The target is an OsmC-like protein from Cutibacterium.

Target sequence: MSSTERKISLTRTSKGEYTATNDRGGTLNLSANGTLDFTPVEALLAAVGACSSVDVDAVTSRHTEPDSFKVTVRADKITTPNAASKLDNLELHYTIDVSTDDERETEKLNTLVARAAQISRDRDCTVSRTVEDPTQVTFFVNGAELD

Starting binder sequence: NPVLRLIDEAERLADEDPEAFAEEVARLVTEAYMEDDGISEDEARLYFIFLAFYLAMLRMRAEGDSEELVEARVERFKRELRELRRATRRRRAQ

Structure prediction before any mutation:
Amino acid sequence: MSSTERKISLTRTSKGEYTATNDRGGTLNLSANGTLDFTPVEALLAAVGACSSVDVDAVTSRHTEPDSFKVTVRADKITTPNAASKLDNLELHYTIDVSTDDERETEKLNTLVARAAQISRDRDCTVSRTVEDPTQVTFFVNGAELD
Amino acid sequence: NPVLRLIDEAERLADEDPEAFAEEVARLVTEAYMEDDGISEDEARLYFIFLAFYLAMLRMRAEGDSEELVEARVERFKRELRELRRATRRRRAQ
Repeated sequence: MSSTERKISLTRTSKGEYTATNDRGGTLNLSANGTLDFTPVEALLAAVGACSSVDVDAVTSRHTEPDSFKVTVRADKITTPNAASKLDNLELHYTIDVSTDDERETEKLNTLVARAAQISRDRDCTVSRTVEDPTQVTFFVNGAELD
Repeated sequence: NPVLRLIDEAERLADEDPEAFAEEVARLVTEAYMEDDGISEDEARLYFIFLAFYLAMLRMRAEGDSEELVEARVERFKRELRELRRATRRRRAQ
């Protein structure tokens, strides 16, 4: 078994406003205050969409540059019996337009794209696989693990 | 049998240089699958196994993964090839 760490830091900039940074100097702003910045839930959906898109884009762009490449990511927000909320029924909807004059070529390309999406979902997309399979989430506050 | 021969060659090449082979697989999938109107069911399954290997190697390269994970992906690829070899042999025996 092999393991390597992935890590980001998140800093509060004001109440409900956060900046995430990575070790390359990149930043991402998140807001819980109804601003134009993504919410935490929206960032999760974006992460799922982007992670899977890497696989599909690799297949599409190796053959042709698409006229458009769009992914809509949606989920239901549901309330559990303990009055908490979670996401359910996560869906990725790819809309990819390629310009070919050959219906058979287009059909074959669509088949390859669908296979790449299936492989991404089932095998290679780290983010979607983490959402589908249980993982441990452990909290530490000022160095002390929470029960 | 061209599928069985490709399976044997793919197993060897993936052991020798998995990253170089992944690029060759991407070429084979895009050229042979897209151009060939008469692809058999076994050939199609082989090309999709190749596609899965290419995507696994692409993602591992992008994520900076270890030699151990590369080796694990090669072993998964070889397992899938062995399964296809068995299925192809059973079909031809009938």

All structures and outcomes described here are model predictions, and none has been checked by experiment.

## Design 1: L55Q

Replacing L55, in the binder's third helix, with glutamine made no appreciable difference to predicted binding. The leucine had rested against the target's D55, V59, A116 and I119, a mostly nonpolar patch. Glutamine lost touch with A116 but kept the other three and added a hydrogen bond to the backbone of target D55. Its length and that new bond may have compensated for its greater polarity. With nothing gained overall, the starting binder remained the parent sequence, the one on which the next design was built.

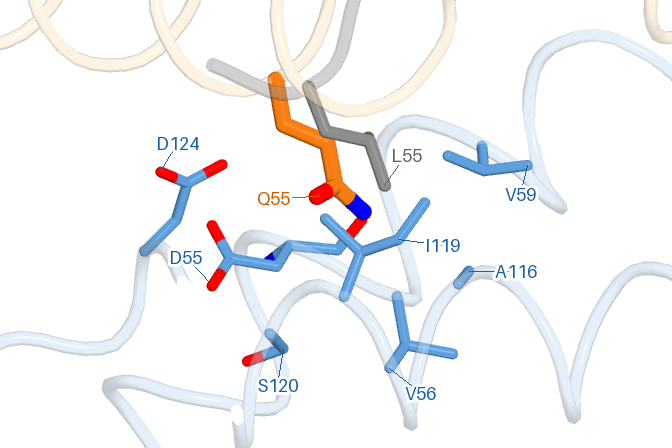
L55Q near target D55, V59, A116 and I119, with the old side chain in gray, the new one in orange and the target's residues in blue. These views use one predicted model apiece and draw its polar contacts as dashes; the text follows the consensus of the predictions, so the two can differ.

## Design 2: A52P

A52P, in the same helix, was predicted to bind worse. The alanine had sat against target I119, while the proline version could not be placed reliably on the target. Proline lacks the backbone NH that a helix needs for its hydrogen bonding, so it probably distorted this stretch of the binder. Alanine stayed.

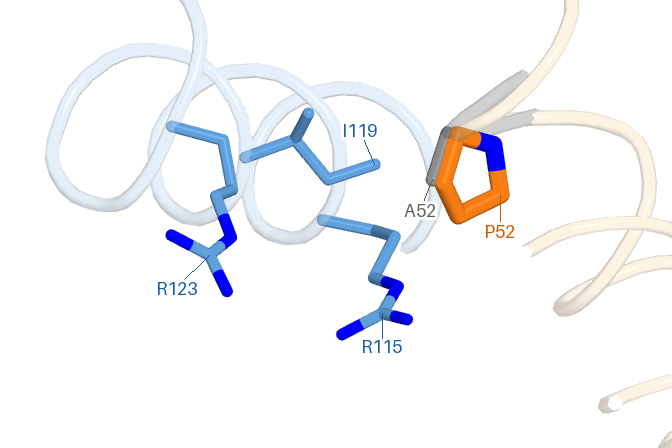
A52P with target R115, I119 and R123.

## Design 3: D37E, F48N and L55K

Together, D37E, F48N and L55K underperformed in silico and left the binding arrangement uncertain. In the parent sequence, the loop residue D37 formed salt bridges with target R104 and K108, while F48 in the third helix lay against target L112 and R115. The replacements lengthened the acid, swapped the aromatic ring for a small amide and put a positive charge into the patch around binder position 55. Losing two hydrophobic side chains was a plausible cause, but no single replacement could be blamed. All three were dropped.

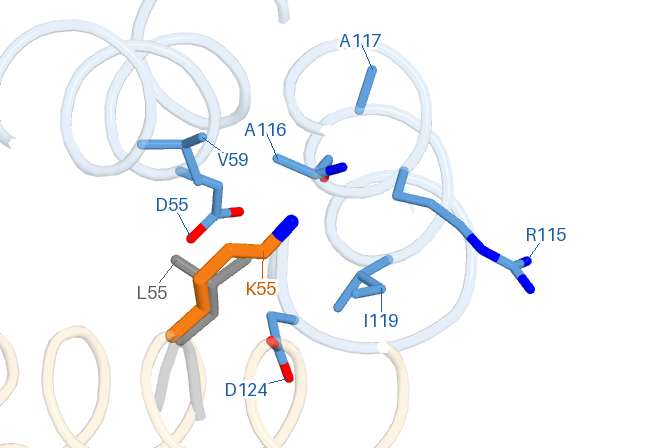
L55K, laid onto the parent sequence's pose, with target D55, V59, A116 and I119.

## Design 4: L55D

With aspartate in place of binder L55, the design was predicted to bind worse, and no dependable complex emerged. Aspartate is shorter than leucine or glutamine and poorly suited to the target's V59 and I119. It would also bring a negative charge close to the target's own D55. Either could have contributed, and leucine was retained.

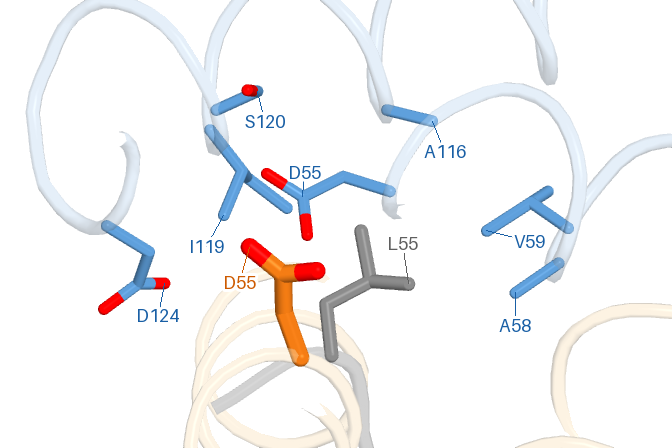
L55D among target D55, V59, I119 and D124.

## Design 5: D65Q

D65Q, in the loop after the binder's third helix, outperformed the parent sequence in silico by a wide margin. The aspartate had formed a salt bridge with target R6, whereas the glutamine made no lasting contact with the target.

Other contacts shifted too. Binder Y33, F48 and L51 picked up target T111, Q118 and V59, respectively, while binder E63 lost its hydrogen bond to target T126 and F48 lost touch with target R115. The binder may have settled differently along the target's helices, though the contacts did not clearly account for so large a gain. This design became the parent sequence.

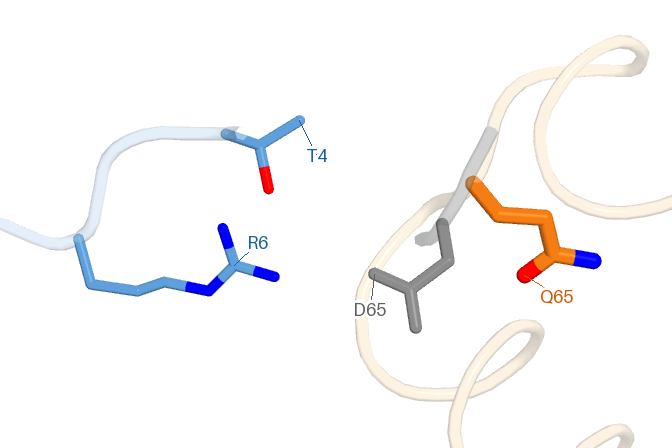
D65Q beside target T4 and R6.

## Design 6: T30L

Changing T30 to leucine in the binder's second helix gave a design predicted to bind far worse. Threonine had been tucked against target H63, but with leucine the model found no convincing fit. Leucine extends farther from the backbone and may have been too bulky where this helix approached the target. It was not kept.

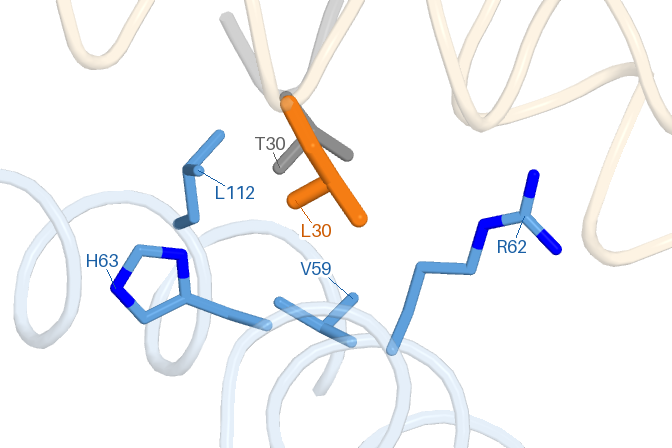
T30L with target V59, R62, H63 and L112.

## Design 7: E23D, G38D and E80D

The combination of E23D, G38D and E80D underperformed the parent sequence in silico. In the second helix, binder E23 had formed a salt bridge with target R62, which the shorter aspartate only grazed. Loop position 38 had no persistent target contact before or after, and position 80, in the fourth helix, kept its salt bridge to target R123.

A few contacts appeared elsewhere, but binder L51 lost target V59 and R115, and binder A52 lost target I119. The shortened reach to R62 might have mattered, as might the loss of a flexible glycine. The effects could not be separated, and the set was discarded.

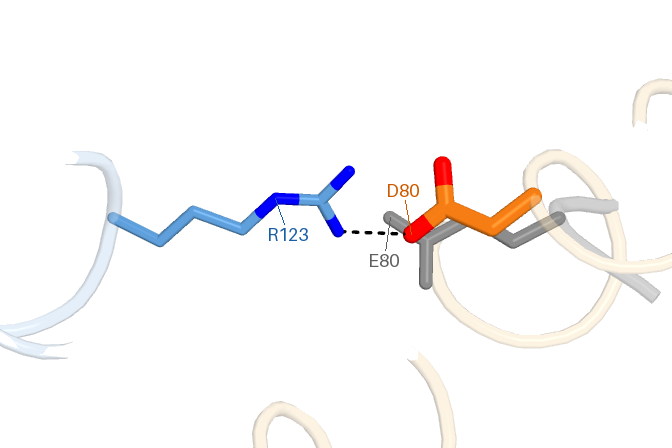
E80D next to target R123.

## Design 8: L55N

Asparagine at binder position 55 was predicted to bind much worse. In the current parent sequence, leucine touched target D55, V59 and I119, while the new design had no trustworthy placement. Asparagine carries the same amide as the glutamine tolerated in the starting binder, but is one carbon shorter. That suggested reach mattered here, and leucine stayed.

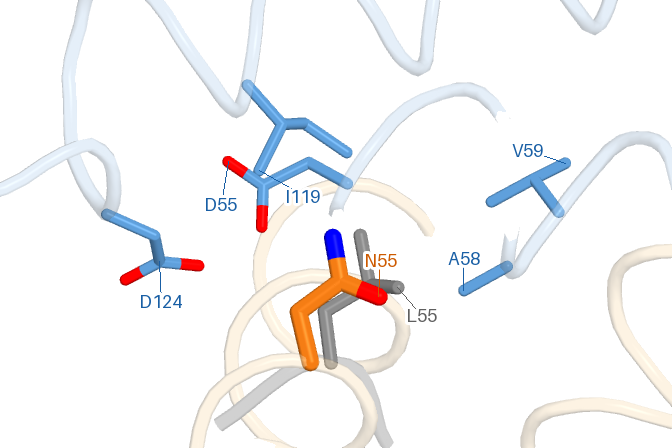
L55N facing target D55, V59 and I119.

## Design 9: L55A

L55A underperformed badly in silico, again without a well-defined complex. Alanine is nonpolar and favors helices, but its single methyl group could hardly cover target D55, V59 and I119 as leucine had. Taken with the aspartate and asparagine results, this implied that the site needed a side chain long enough to fill it. The parent sequence was unchanged.

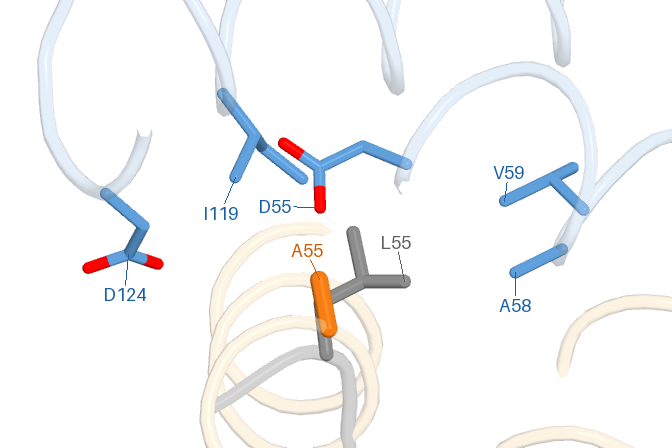
L55A with target D55, V59 and I119.

## Design 10: L58F

L58F, in the binder's third helix, was predicted to bind worse. Leucine had only brushed target A58. Phenylalanine lay against both V54 and A58 of the target, and binder Y54 gained a contact with target R62. These added contacts did not explain the decline, and the replacement was set aside.

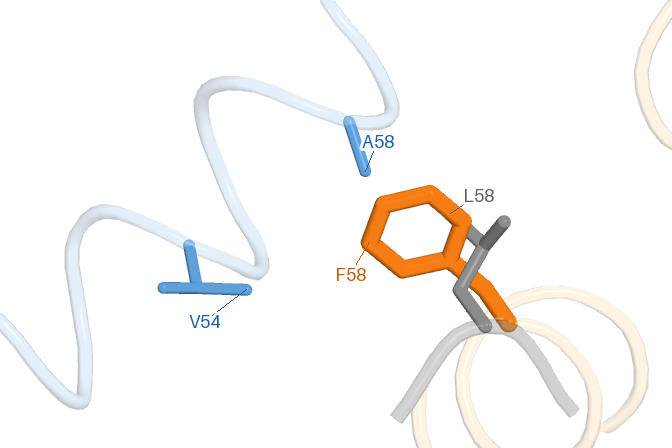
L58F beside target V54 and A58.

## Design 11: R76Q

Swapping R76 for glutamine in the binder's fourth helix made predicted binding far worse. The arginine had been near target R123, an apparently unfavorable pairing of positive charges, and glutamine made only glancing contact with that residue. Meanwhile, binder L51 lost target V59 and binder A52 lost target R123. Arginine may have helped hold the neighboring helix in position, although the contacts left its role unclear. R76 stayed.

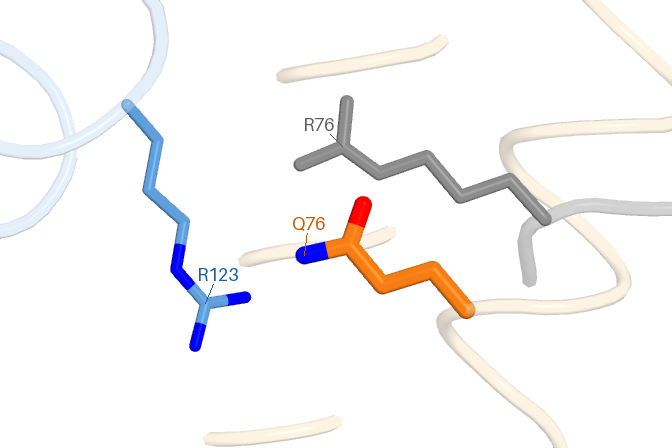
R76Q near target R123.

## Design 12: R59F

Phenylalanine in place of R59, in the binder's third helix, underperformed in silico. The arginine had hydrogen bonded to the backbone of target C51 and D124 and formed a salt bridge with target D55. The ring touched target C51, D124 and C125 but could make none of those polar bonds. This acidic site appeared to favor a positively charged hydrogen bond donor, so arginine was kept.

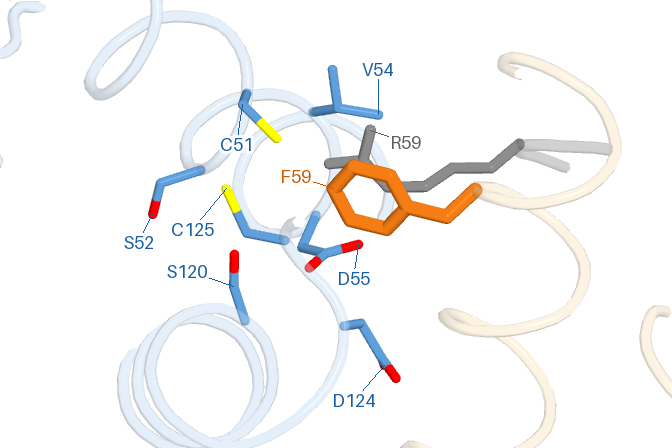
R59F among target C51, D55, D124 and C125.

## Design 13: R27D, T30V and L58N

The design combining R27D, T30V and L58N was predicted to bind better. In the second helix, binder R27 had scarcely met the like-charged target R62, whereas aspartate formed a salt bridge with it. Valine at binder position 30 kept threonine's contact with target H63 and added R62 and L112. Being nonpolar but close to threonine in size, it may have fitted where leucine could not.

Binder N58, like the leucine before it, only skimmed target A58, and binder Y54 gained a hydrogen bond to target R62. No replacement could be credited alone, and all three entered the parent sequence.

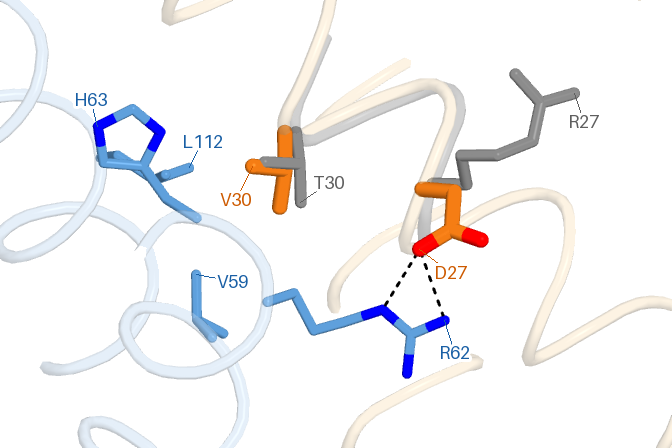
T30V and R27D with target V59, R62, H63 and L112.

## Design 14: R73E

R73E, in the binder's fourth helix, outperformed the parent sequence in silico. The arginine had been close to target R123, and the glutamate made no consistent target contact. Elsewhere, binder R59 gained a salt bridge to target D124, and binder Y54 a hydrogen bond to the backbone of target A58. Relief of charge repulsion was a likely explanation, though design 11 had shown that removing an arginine near R123 did not always help. The replacement was carried forward.

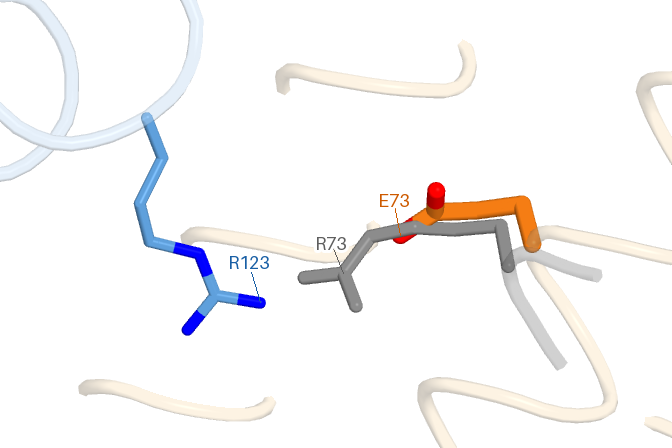
R73E with target R123.

## Design 15: E80D

On its own, E80D left predicted binding essentially unchanged. Both acids formed a salt bridge with target R123. The backbone of binder A56 gained a hydrogen bond to target D124, while binder Y54 lost its bond to target A58. This tolerance hinted that the other replacements had caused the decline in design 7, although the parent sequence had changed since then. Glutamate was retained.

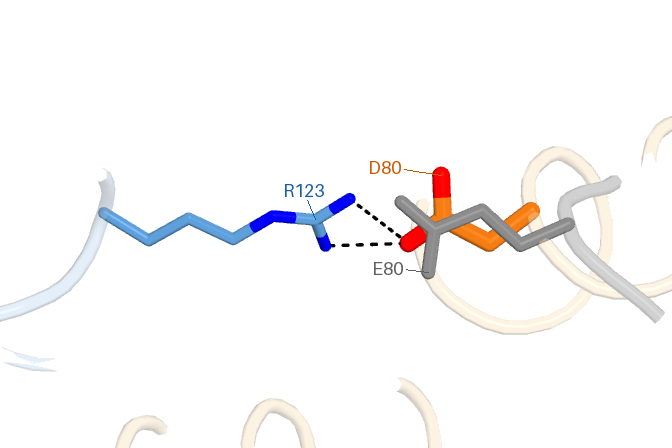
E80D alongside target R123.

## The resulting binder

The best overall was design 14, which carried R27D, T30V, L58N, D65Q and R73E. It was predicted to bind far better than the starting binder, with a confidently modelled interface.

Final sequence: NPVLRLIDEAERLADEDPEAFAEEVADLVVEAYMEDDGISEDEARLYFIFLAFYLAMNRMRAEGQSEELVEAEVERFKRELRELRRATRRRRAQ

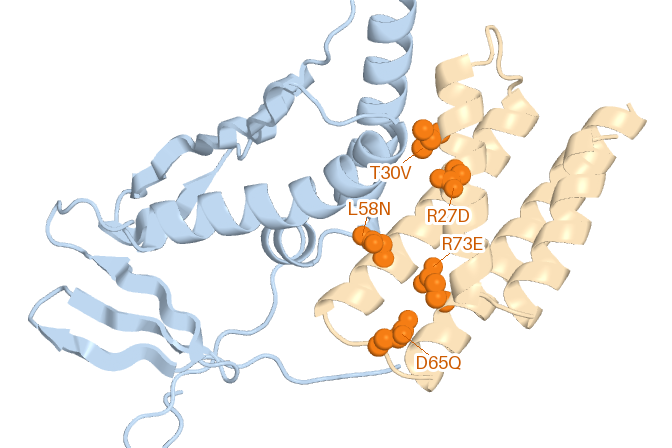
The whole final complex, with the target in pale blue, the binder in pale orange and the side chains that differ from the start as orange spheres.

## What the predictions favored

The predictions favored a largely hydrophobic core of contacts. Binder V30, Y33 and M34 gathered around target L112, and binder F48, L51, A52 and L55 around target I119, with L51 and L55 also reaching V59. Position 55 needed leucine or a neutral side chain of similar reach, and position 30 suited a compact one such as valine or threonine.

Around that core, the models favored complementary charges. Binder R59 met the target's D55, D124 and nearby backbone. Acids at binder positions 23 and 27 faced target R62, binder D37 paired with target R104 and K108, and either acid at binder position 80 served target R123. The binder also did better with glutamine at 65 and glutamate at 73, though neither held a steady contact, and with arginine left at 76.

The binder changes to avoid, by these predictions, were short side chains at 55, proline at 52, leucine at 30, phenylalanine at 58 or 59, and glutamine at 76.